# Changes to a minibinder against a Lichenicola DUF2141 protein

The target was a DUF2141 domain-containing protein from Lichenicola.

Target sequence: MAPRLVPGCLRLMVLGVFLSCGTSAWSAALTITVANLPSEKGHVRIGVCTRSQFLSERCSYHAIVSAKAGTITTTIQDVAPGTYAVAAYQDETDLGRMRRNLFGIPLNPSGFSRDPKIGYGPPSFDACAFRIGAQDAAITVTVRTH

Starting minibinder sequence: EEEEEEEHDAILIDEDGNERLVRLRVPALGKFPEYPSPEYLRRVFKVIIEEARKLGMKTFKIKDLSDPNAPPVPLSEDSLSQ

Co-folded model of the target and the binder:
């Protein structure tokens, strides 16, 4: 008969371990203002895209907001640190996508962050890009009809 | 495999001014690309020129009815050679 001894695993370790306050930078809020909306028709659709996503349908963050003439503002929570471009357009008829002419040129009021000049072809990502770090950020997108 | 398409109504105008209404199906672009690439435009021109060829038009103008402010665009079979 061999008793099993449980040695006192009485390690009472009460240590003031804390610290690491201010490490709640796991997310930043991005406030997006869309300006120069010509009407209150439909919804404004917003994409927040990384460089690799810039010319694709799949961006990291999206928002859809009821349109109003003039200006709307919305906030996307929990945006990871990084470099982004924002594209926005007014989906006036709620198609769920941008209207385009026969040659693919956008017909909706639309624009990009930092208001790049639009020539033939898309603007560069770098012309639209801004950084989001640990702090909340704000960006304005001015839309235009062509 | 299955590529999304968009339909656009247009008028083909031959050298004599005869007009033909057509419906063109072109590849859809994504939700946020703002402007077409040169490669995409070649695909669109191919669709237009092939439709015009069915109507016996080698040189023509096309009026895009989905964009009423745009002027008619002159095209021909040579437009594909870029």
């Amino acid at each position: 008969m061999a008793p099993r001894l449980v040695p006192g695993c009485l390690r009472l370790m009460v240590l003031g371990v804390f610290l690491s306050c201010g490490t709640s930078a796991w997310s930043a809020a991005l406030t997006i203002t869309v300006a120069n909306l010509p009407s209150e028709k439909g919804h404004v659709r917003i994409g927040v895209c990384t460089r690799s996503q810039f010319l694709s349908e799949r961006c990291s963050y999206h928002a859809i907001v009821s349109a109003k003439a003039g200006t709307i503002t919305t906030t996307i929570q929990d945006v990871a640190p990084g470099t982004y471009a924002v594209a926005a357009y007014q989906d006036e008829t709620d198609l769920g996508r941008m209207r385009r002419n026969l040659f693919g040129i956008p017909l909706n009021p639309s624009g990009f962050s930092r208001d790049p000049k639009i020539g033939y072809g898309p603007p560069s990502f770098d012309a639209c890009a801004f950084r989001i770090g640990a702090q909340d950020a704000a960006i304005t997108v001015t839309v235009r009809t062509h | 495999e299955e590529e999304e398409e968009e339909e656009h109504d247009a008028i083909l105008i031959d050298e004599d001014g005869n007009e033909r209404l057509v419906r063109l199906r072109v590849p859809a672009l994504g939700k946020f690309p703002e402007y077409p690439s040169p490669e995409y435009l070649r695909r669109v021109f191919k669709v237009i020129i092939e439709e015009a060829r069915k109507l016996g038009m080698k040189t023509f103008k096309i009026k895009d009815l989905s964009d009423p402010n745009a002027p008619p665009v002159p095209l021909s079979e040579d437009s594909l050679s870029q």

All structures and binding effects here were computed, not measured, and may be mistaken.

## Candidate 1: V44Y

V44Y scored far below the starting design, which served as the initial reference. In the binder's first helix, V44 had rested against target loop residues L102 and F103. With tyrosine there, the complex could not be modelled reliably, leaving no new contacts to inspect. The large ring may have been too bulky for the space that valine filled.

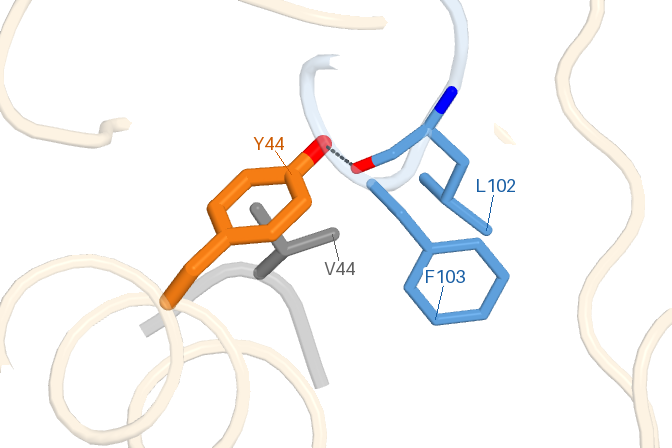
V44Y beside target L102 and F103, with the old side chain in gray, the new one in orange and target residues in blue. Here and below, any dashes link polar atoms that lie close in one sampled model; some don't hold up in repeat predictions, and the text doesn't count them.

## Candidate 2: V26W

V26W brought a large predicted loss. Binder V26, in the second strand, had only grazed target L102, and the tryptophan variant gave no dependable placement on the target. Such a large side chain might have crowded the interface or the binder's own core.

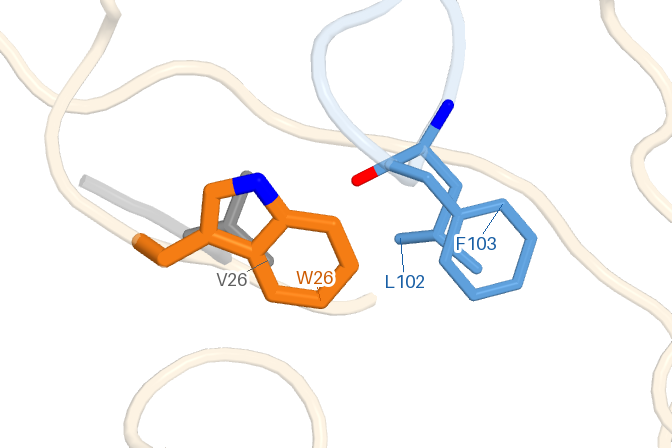
V26W near target L102 and F103, with the variant overlaid on the earlier design's pose.

## Candidate 3: L24V/P33N

Predicted binding was improved by L24V/P33N, and this candidate became the reference. In the binder's second strand, V24 lay against target L102 as leucine had. In the binder loop, P33 had made only glancing contact with target L55, M98 and R100. N33 instead packed against target A87, M98 and F112 and hydrogen bonded to the backbone of A88 and G111.

An asparagine amide suits exposed backbone groups, so these bonds were a plausible source of the gain, although neither change was tested alone. Binder Y35 lost its packing with target I105, as did binder V44 with target L102.

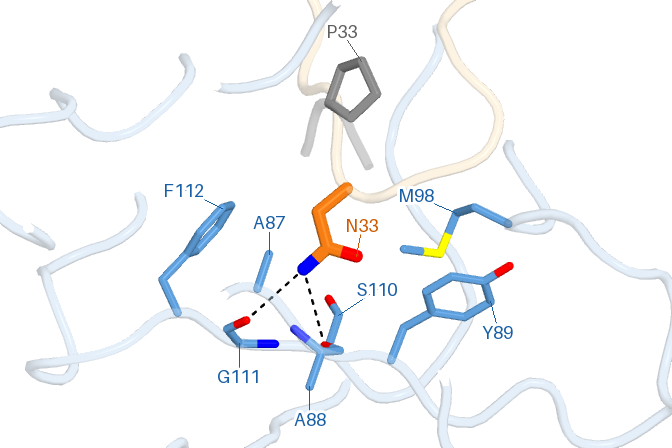
P33N among target A87, A88, M98, G111 and F112.

## Candidate 4: V44H

By the score, V44H was far inferior to the reference. Binder V44 had still been in contact with target F103, whereas histidine left the binder without a reliable pose. Together with V44Y, this suggested that the helix position suited a compact aliphatic side chain better than a ring bearing polar atoms.

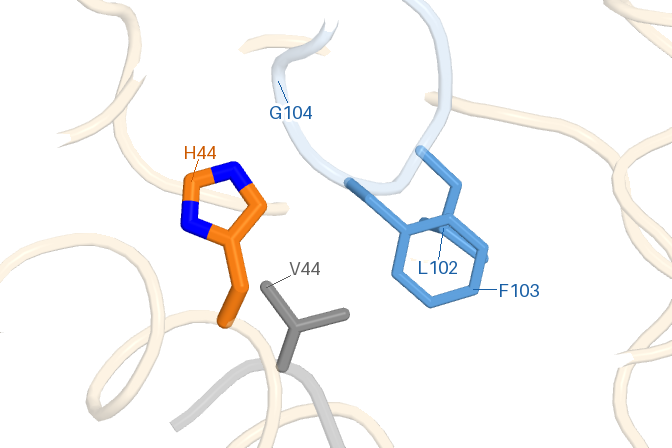
V44H next to target L102, F103 and G104.

## Candidate 5: V24F

V24F left predicted binding essentially unchanged, and the reference kept valine. At this binder strand position, phenylalanine met target L102 just as valine had, while binder V44 lost its packing against target F103. Position 24 appeared to accept hydrophobic side chains of several sizes.

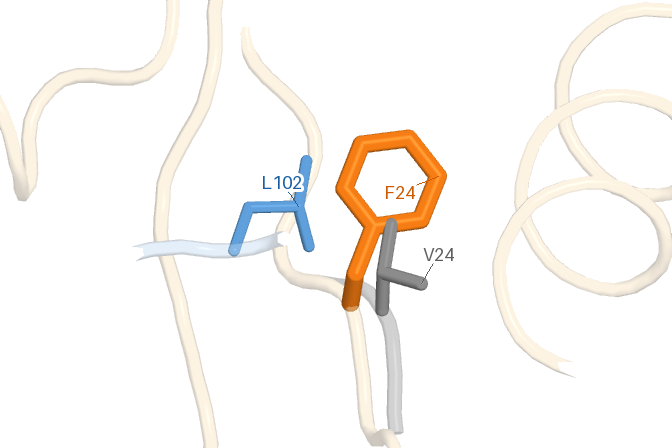
V24F alongside target L102.

## Candidate 6: Y40W

Y40W scored below the reference. In the binder helix, Y40 had only brushed target F103 and G104, and the larger tryptophan packed against both. Binder D67 also gained packing with target L107, but binder E34 and V44 lost theirs with target L55 and F103, respectively. The extra ring surface may have come at the expense of the surrounding fit, though the contacts did not settle the cause.

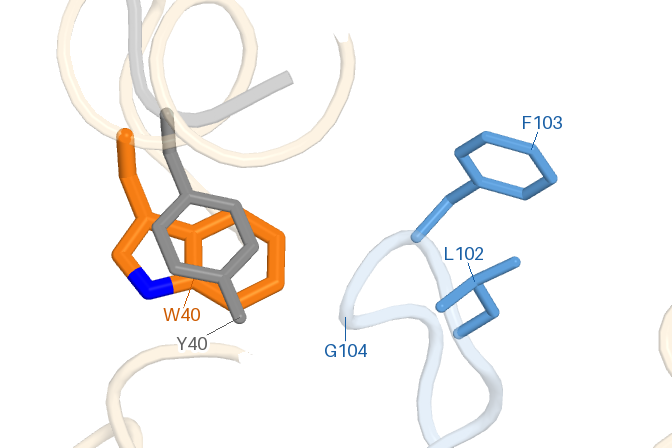
Y40W with target L102, F103 and G104.

## Candidate 7: K31G

K31G gave a predicted gain and was carried forward in the new reference. The backbone of binder loop residue K31 had hydrogen bonded to target Y89. Glycine gave up that bond and only skimmed target L55, S56, E57 and R100, but its binder neighbour F32 gained a backbone-to-backbone hydrogen bond with target S56. Glycine permits backbone angles that other residues disfavor, which may have let the loop settle more comfortably.

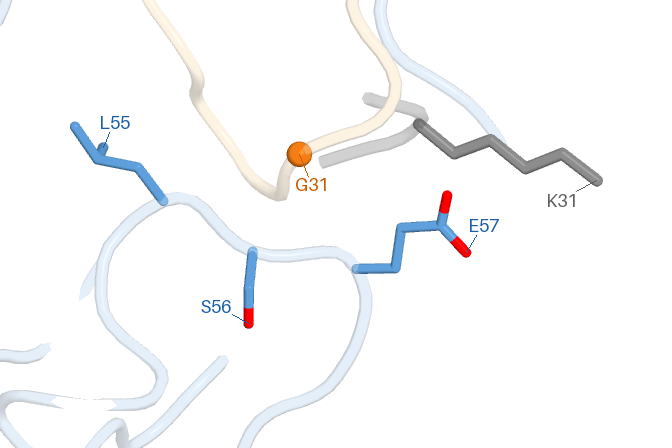
K31G near target L55, S56 and E57, with the old binder overlaid on the new pose.

## Candidate 8: N33Y/D67T

With N33Y/D67T, predicted binding was reduced. In the binder loop, Y33 packed against target A87, M98, S110 and F112 and hydrogen bonded to S110, but the asparagine's bonds to the target backbone at A88 and G111 were gone. In another binder loop, D67 had hydrogen bonded to target N101 and lain against N101 and L107, both of which threonine scarcely reached.

Other contacts shifted too: binder E6 gained a salt bridge with target R97, while binder Y35 lost packing with target F112 and I118. Both changes removed hydrogen bonds, so either could have contributed to the loss.

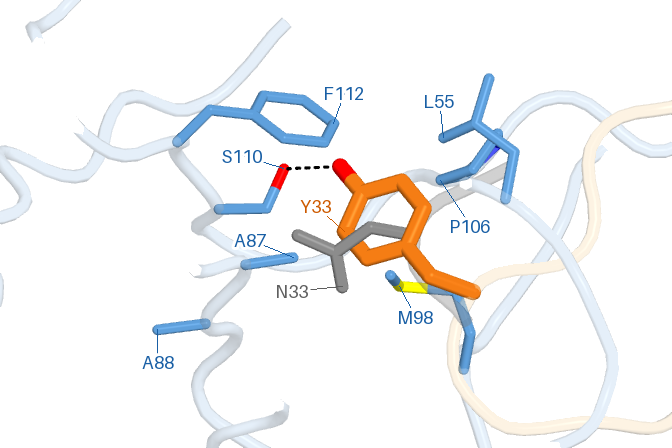
N33Y among target A87, A88, M98, S110 and F112.

## Candidate 9: E34I

E34I was inferior to the reference by the score. Binder loop residue E34 had leaned on target L55, with its backbone hydrogen bonded to target R100. Isoleucine kept that bond but packed against target A87, M98, S110 and F112, overlapping the patch used by binder N33. In turn, N33 left target A87 for S56 and R100. The hydrophobic side chain seemed to compete with its neighbour for the same site.

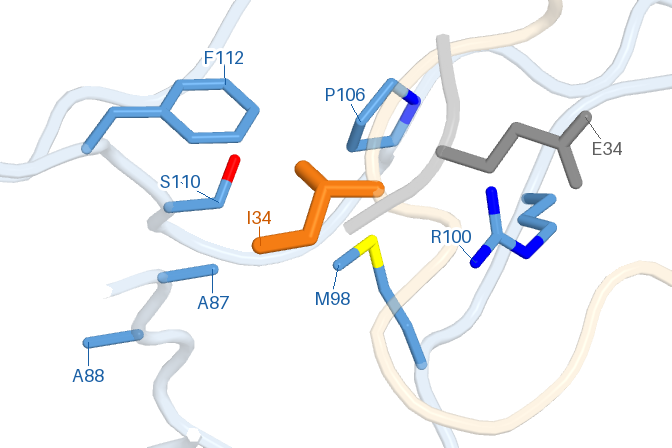
E34I with target A87, M98, R100, S110 and F112.

## Candidate 10: V26A/N33D

A large predicted loss followed from V26A/N33D. On the binder strand, A26 remained in marginal contact with target L102, like valine. In the binder loop, D33 lost the asparagine's packing with target A87 and F112 and its bonds to A88 and G111, lying loosely near target C49, L55 and S56 instead. Binder F32 also lost its bond to target S56.

Aspartate is charged and lacks the amide that donates hydrogen bonds to backbone carbonyls. That probably made it a poor match here, although a cost from V26A could not be excluded.

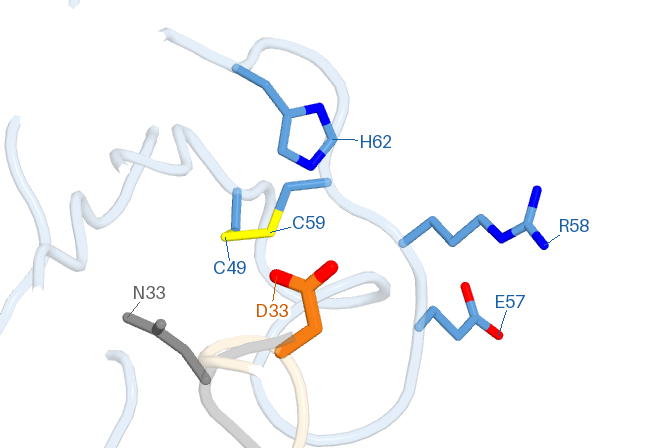
N33D near target C49, E57, R58, C59 and H62, with the old binder superimposed on the new pose.

## Candidate 11: S37G

S37G scored about level with the reference and was not kept. Binder loop residue S37 had lightly touched target G121 and P122, and glycine made no consistent target contact. The serine hydroxyl apparently contributed little.

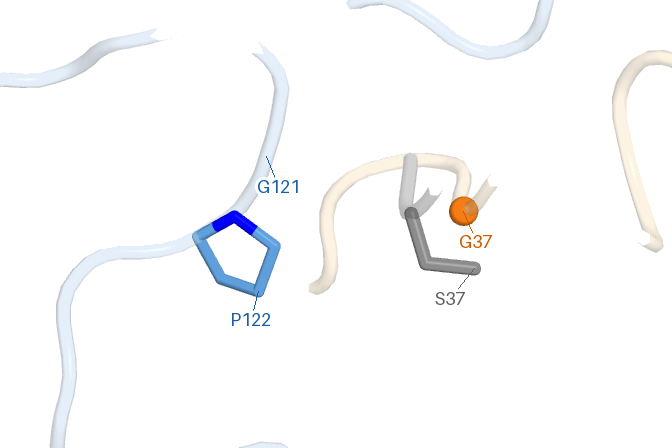
S37G beside target G121 and P122.

## Candidate 12: S37D/S66T

The paired binder loop changes S37D/S66T reduced predicted binding. D37 lost the serine's faint contact with target G121 and P122, while T66, like serine before it, stayed at the fringe of target R100, N101, L102 and L107. The clearer differences lay elsewhere: binder F32 lost packing with target H62, and binder N33 lost its bond to the backbone of target A88. This suggested an indirect disturbance that could not be assigned to either change.

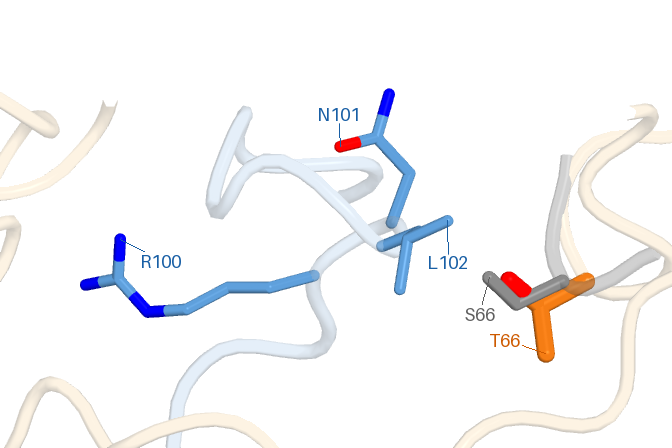
S66T next to target R100, N101 and L102.

## Candidate 13: F45M

Predicted binding was about the same with F45M, so the reference stood. In the binder helix, F45 had sat against target F103, whereas methionine held no lasting contact with the target. That aromatic contact appeared dispensable, perhaps because other binder residues also covered F103.

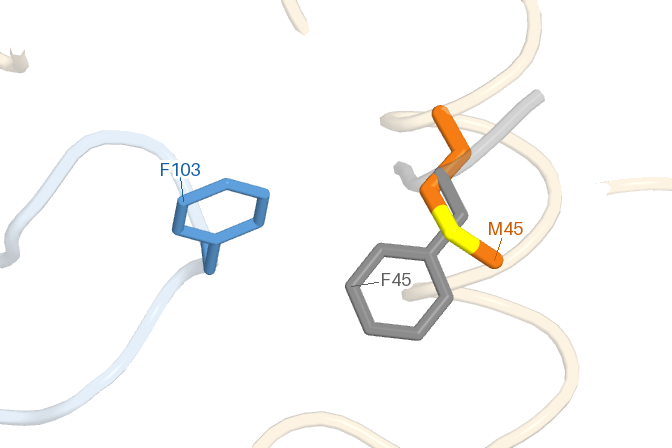
F45M near target F103.

## Candidate 14: F32Y/D64T

F32Y/D64T scored far below the reference. Binder loop residue F32 had nestled against target R45, I46, G47, H62, A87 and Y89. Tyrosine kept most of this packing but lost H62 and the backbone bond to target S56, and neighbouring binder N33 lost its bonds to target A88 and G111.

On the binder's third strand, D64 had packed against target L102 and hydrogen bonded to its backbone, while threonine hardly reached it. The added tyrosine hydroxyl may have displaced the binder loop, and threonine may have removed a separate anchor, but their effects were not isolated.

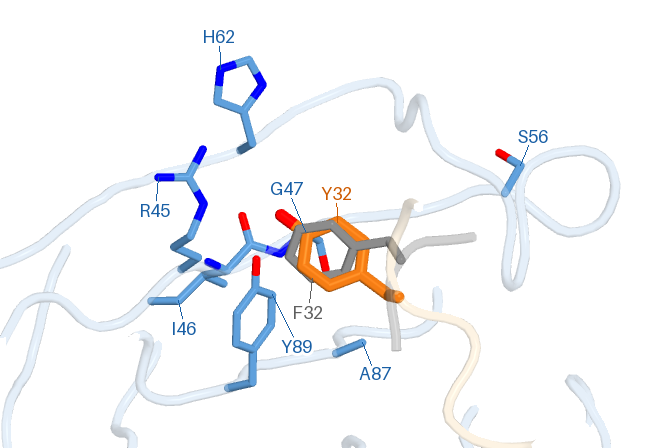
F32Y among target R45, I46, G47, S56, H62, A87 and Y89.

## Candidate 15: Y35L

Y35L was superior by the score and became the reference. In the binder loop, Y35 had contacted target P106, F112, I118 and P122 and hydrogen bonded to target S110 and H146. Leucine retained only the packing with P106, I118 and P122. A smaller aliphatic side chain may have fitted this nonpolar patch with less strain, but the contacts alone did not explain the gain.

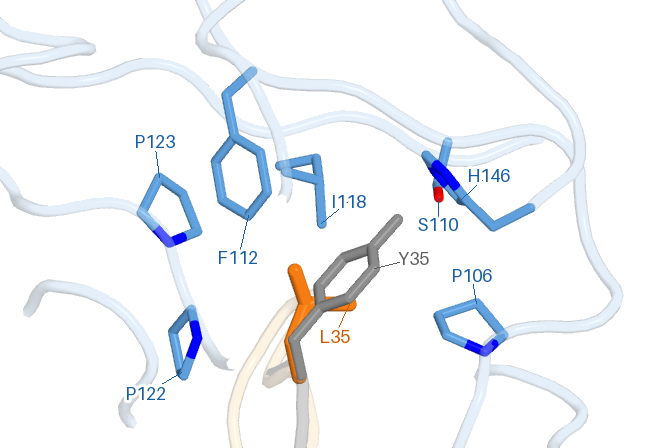
Y35L with target P106, S110, F112, I118, P122 and H146.

## Candidate 16: G31Y/S37W

G31Y/S37W sharply reduced predicted binding. Both binder loop positions went from slight contact to real packing, Y31 against target R45 and Y89, and W37 against target G104, G121 and P122. However, the binder shifted on the target. Its helix gained contacts with target L102 and F103, while binder L29 lost target G104 and binder F32 lost both target R45 and the bond to S56. One or both large rings probably forced the loop out of its earlier fit.

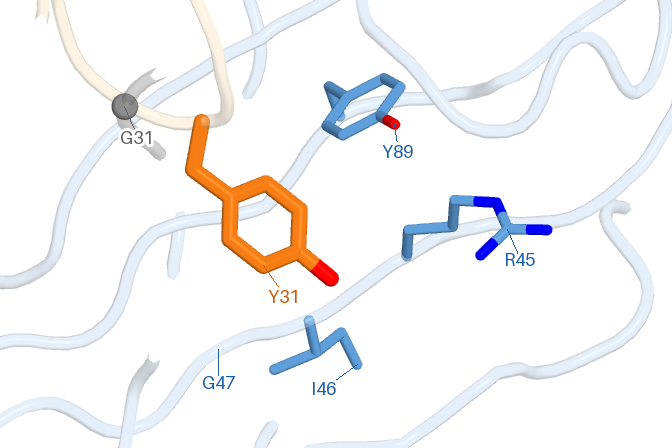
G31Y near target R45, I46, G47 and Y89, with the old binder placed on the new pose.

## Candidate 17: E1G

E1G made no appreciable difference to the score and was not carried forward. Neither glutamate nor glycine at the binder's N-terminus made persistent contact with the target, consistent with a position outside the interface.

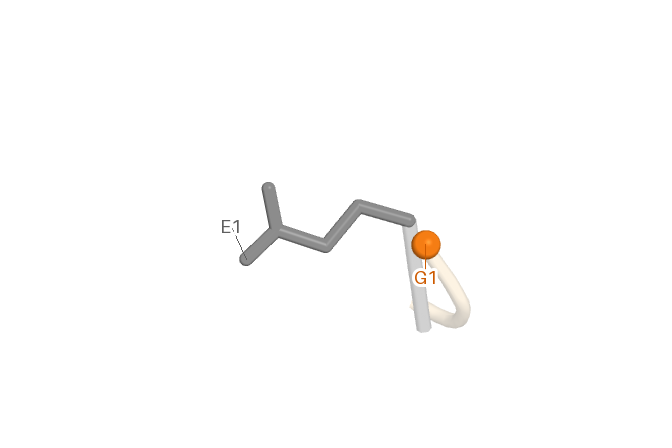
E1G, with no target residue close enough to be drawn.

## The resulting design

The best design was candidate 15, which carried L24V/K31G/P33N/Y35L relative to the start. It scored far above the starting design, and its interface was predicted with confidence.

Final minibinder sequence: EEEEEEEHDAILIDEDGNERLVRVRVPALGGFNELPSPEYLRRVFKVIIEEARKLGMKTFKIKDLSDPNAPPVPLSEDSLSQ

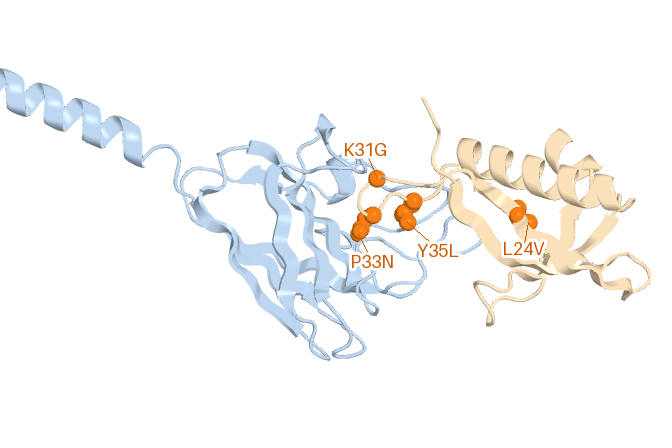
The whole final complex, with the target in pale blue, the binder in pale orange and side chains that differ from the start as orange spheres.

## What the predictions favored

The predictions favored a closely fitted binder loop from L29 to P36. It had glycine at 31 and phenylalanine at 32, the latter against target R45, I46, G47, H62, A87 and Y89. Asparagine at 33 offered a neutral amide to the target backbone at A88 and G111, glutamate was preferred to isoleucine at 34, and leucine at 35 met target P106, I118 and P122.

A second, mostly hydrophobic binder surface held target L102 and F103 through V24, L41, V44, F45, I48, I62 and V73. Compact valine was preferred at 44, whereas 24 and 45 tolerated other hydrophobic residues. Nearby, binder D64 and D67 hydrogen bonded to the target's L102 backbone and N101, respectively. Both aspartates seemed worth keeping, though each was replaced only alongside another change.

The predictions disfavored tyrosine or histidine at binder position 44 and tryptophan at 26 or 40. Paired changes that put tyrosine at 31, 32 or 33, or aspartate at 33, also scored below their references. Overall, preserving the loop's fit and its hydrogen bonds to the target backbone was favored over adding bulk to make more contacts.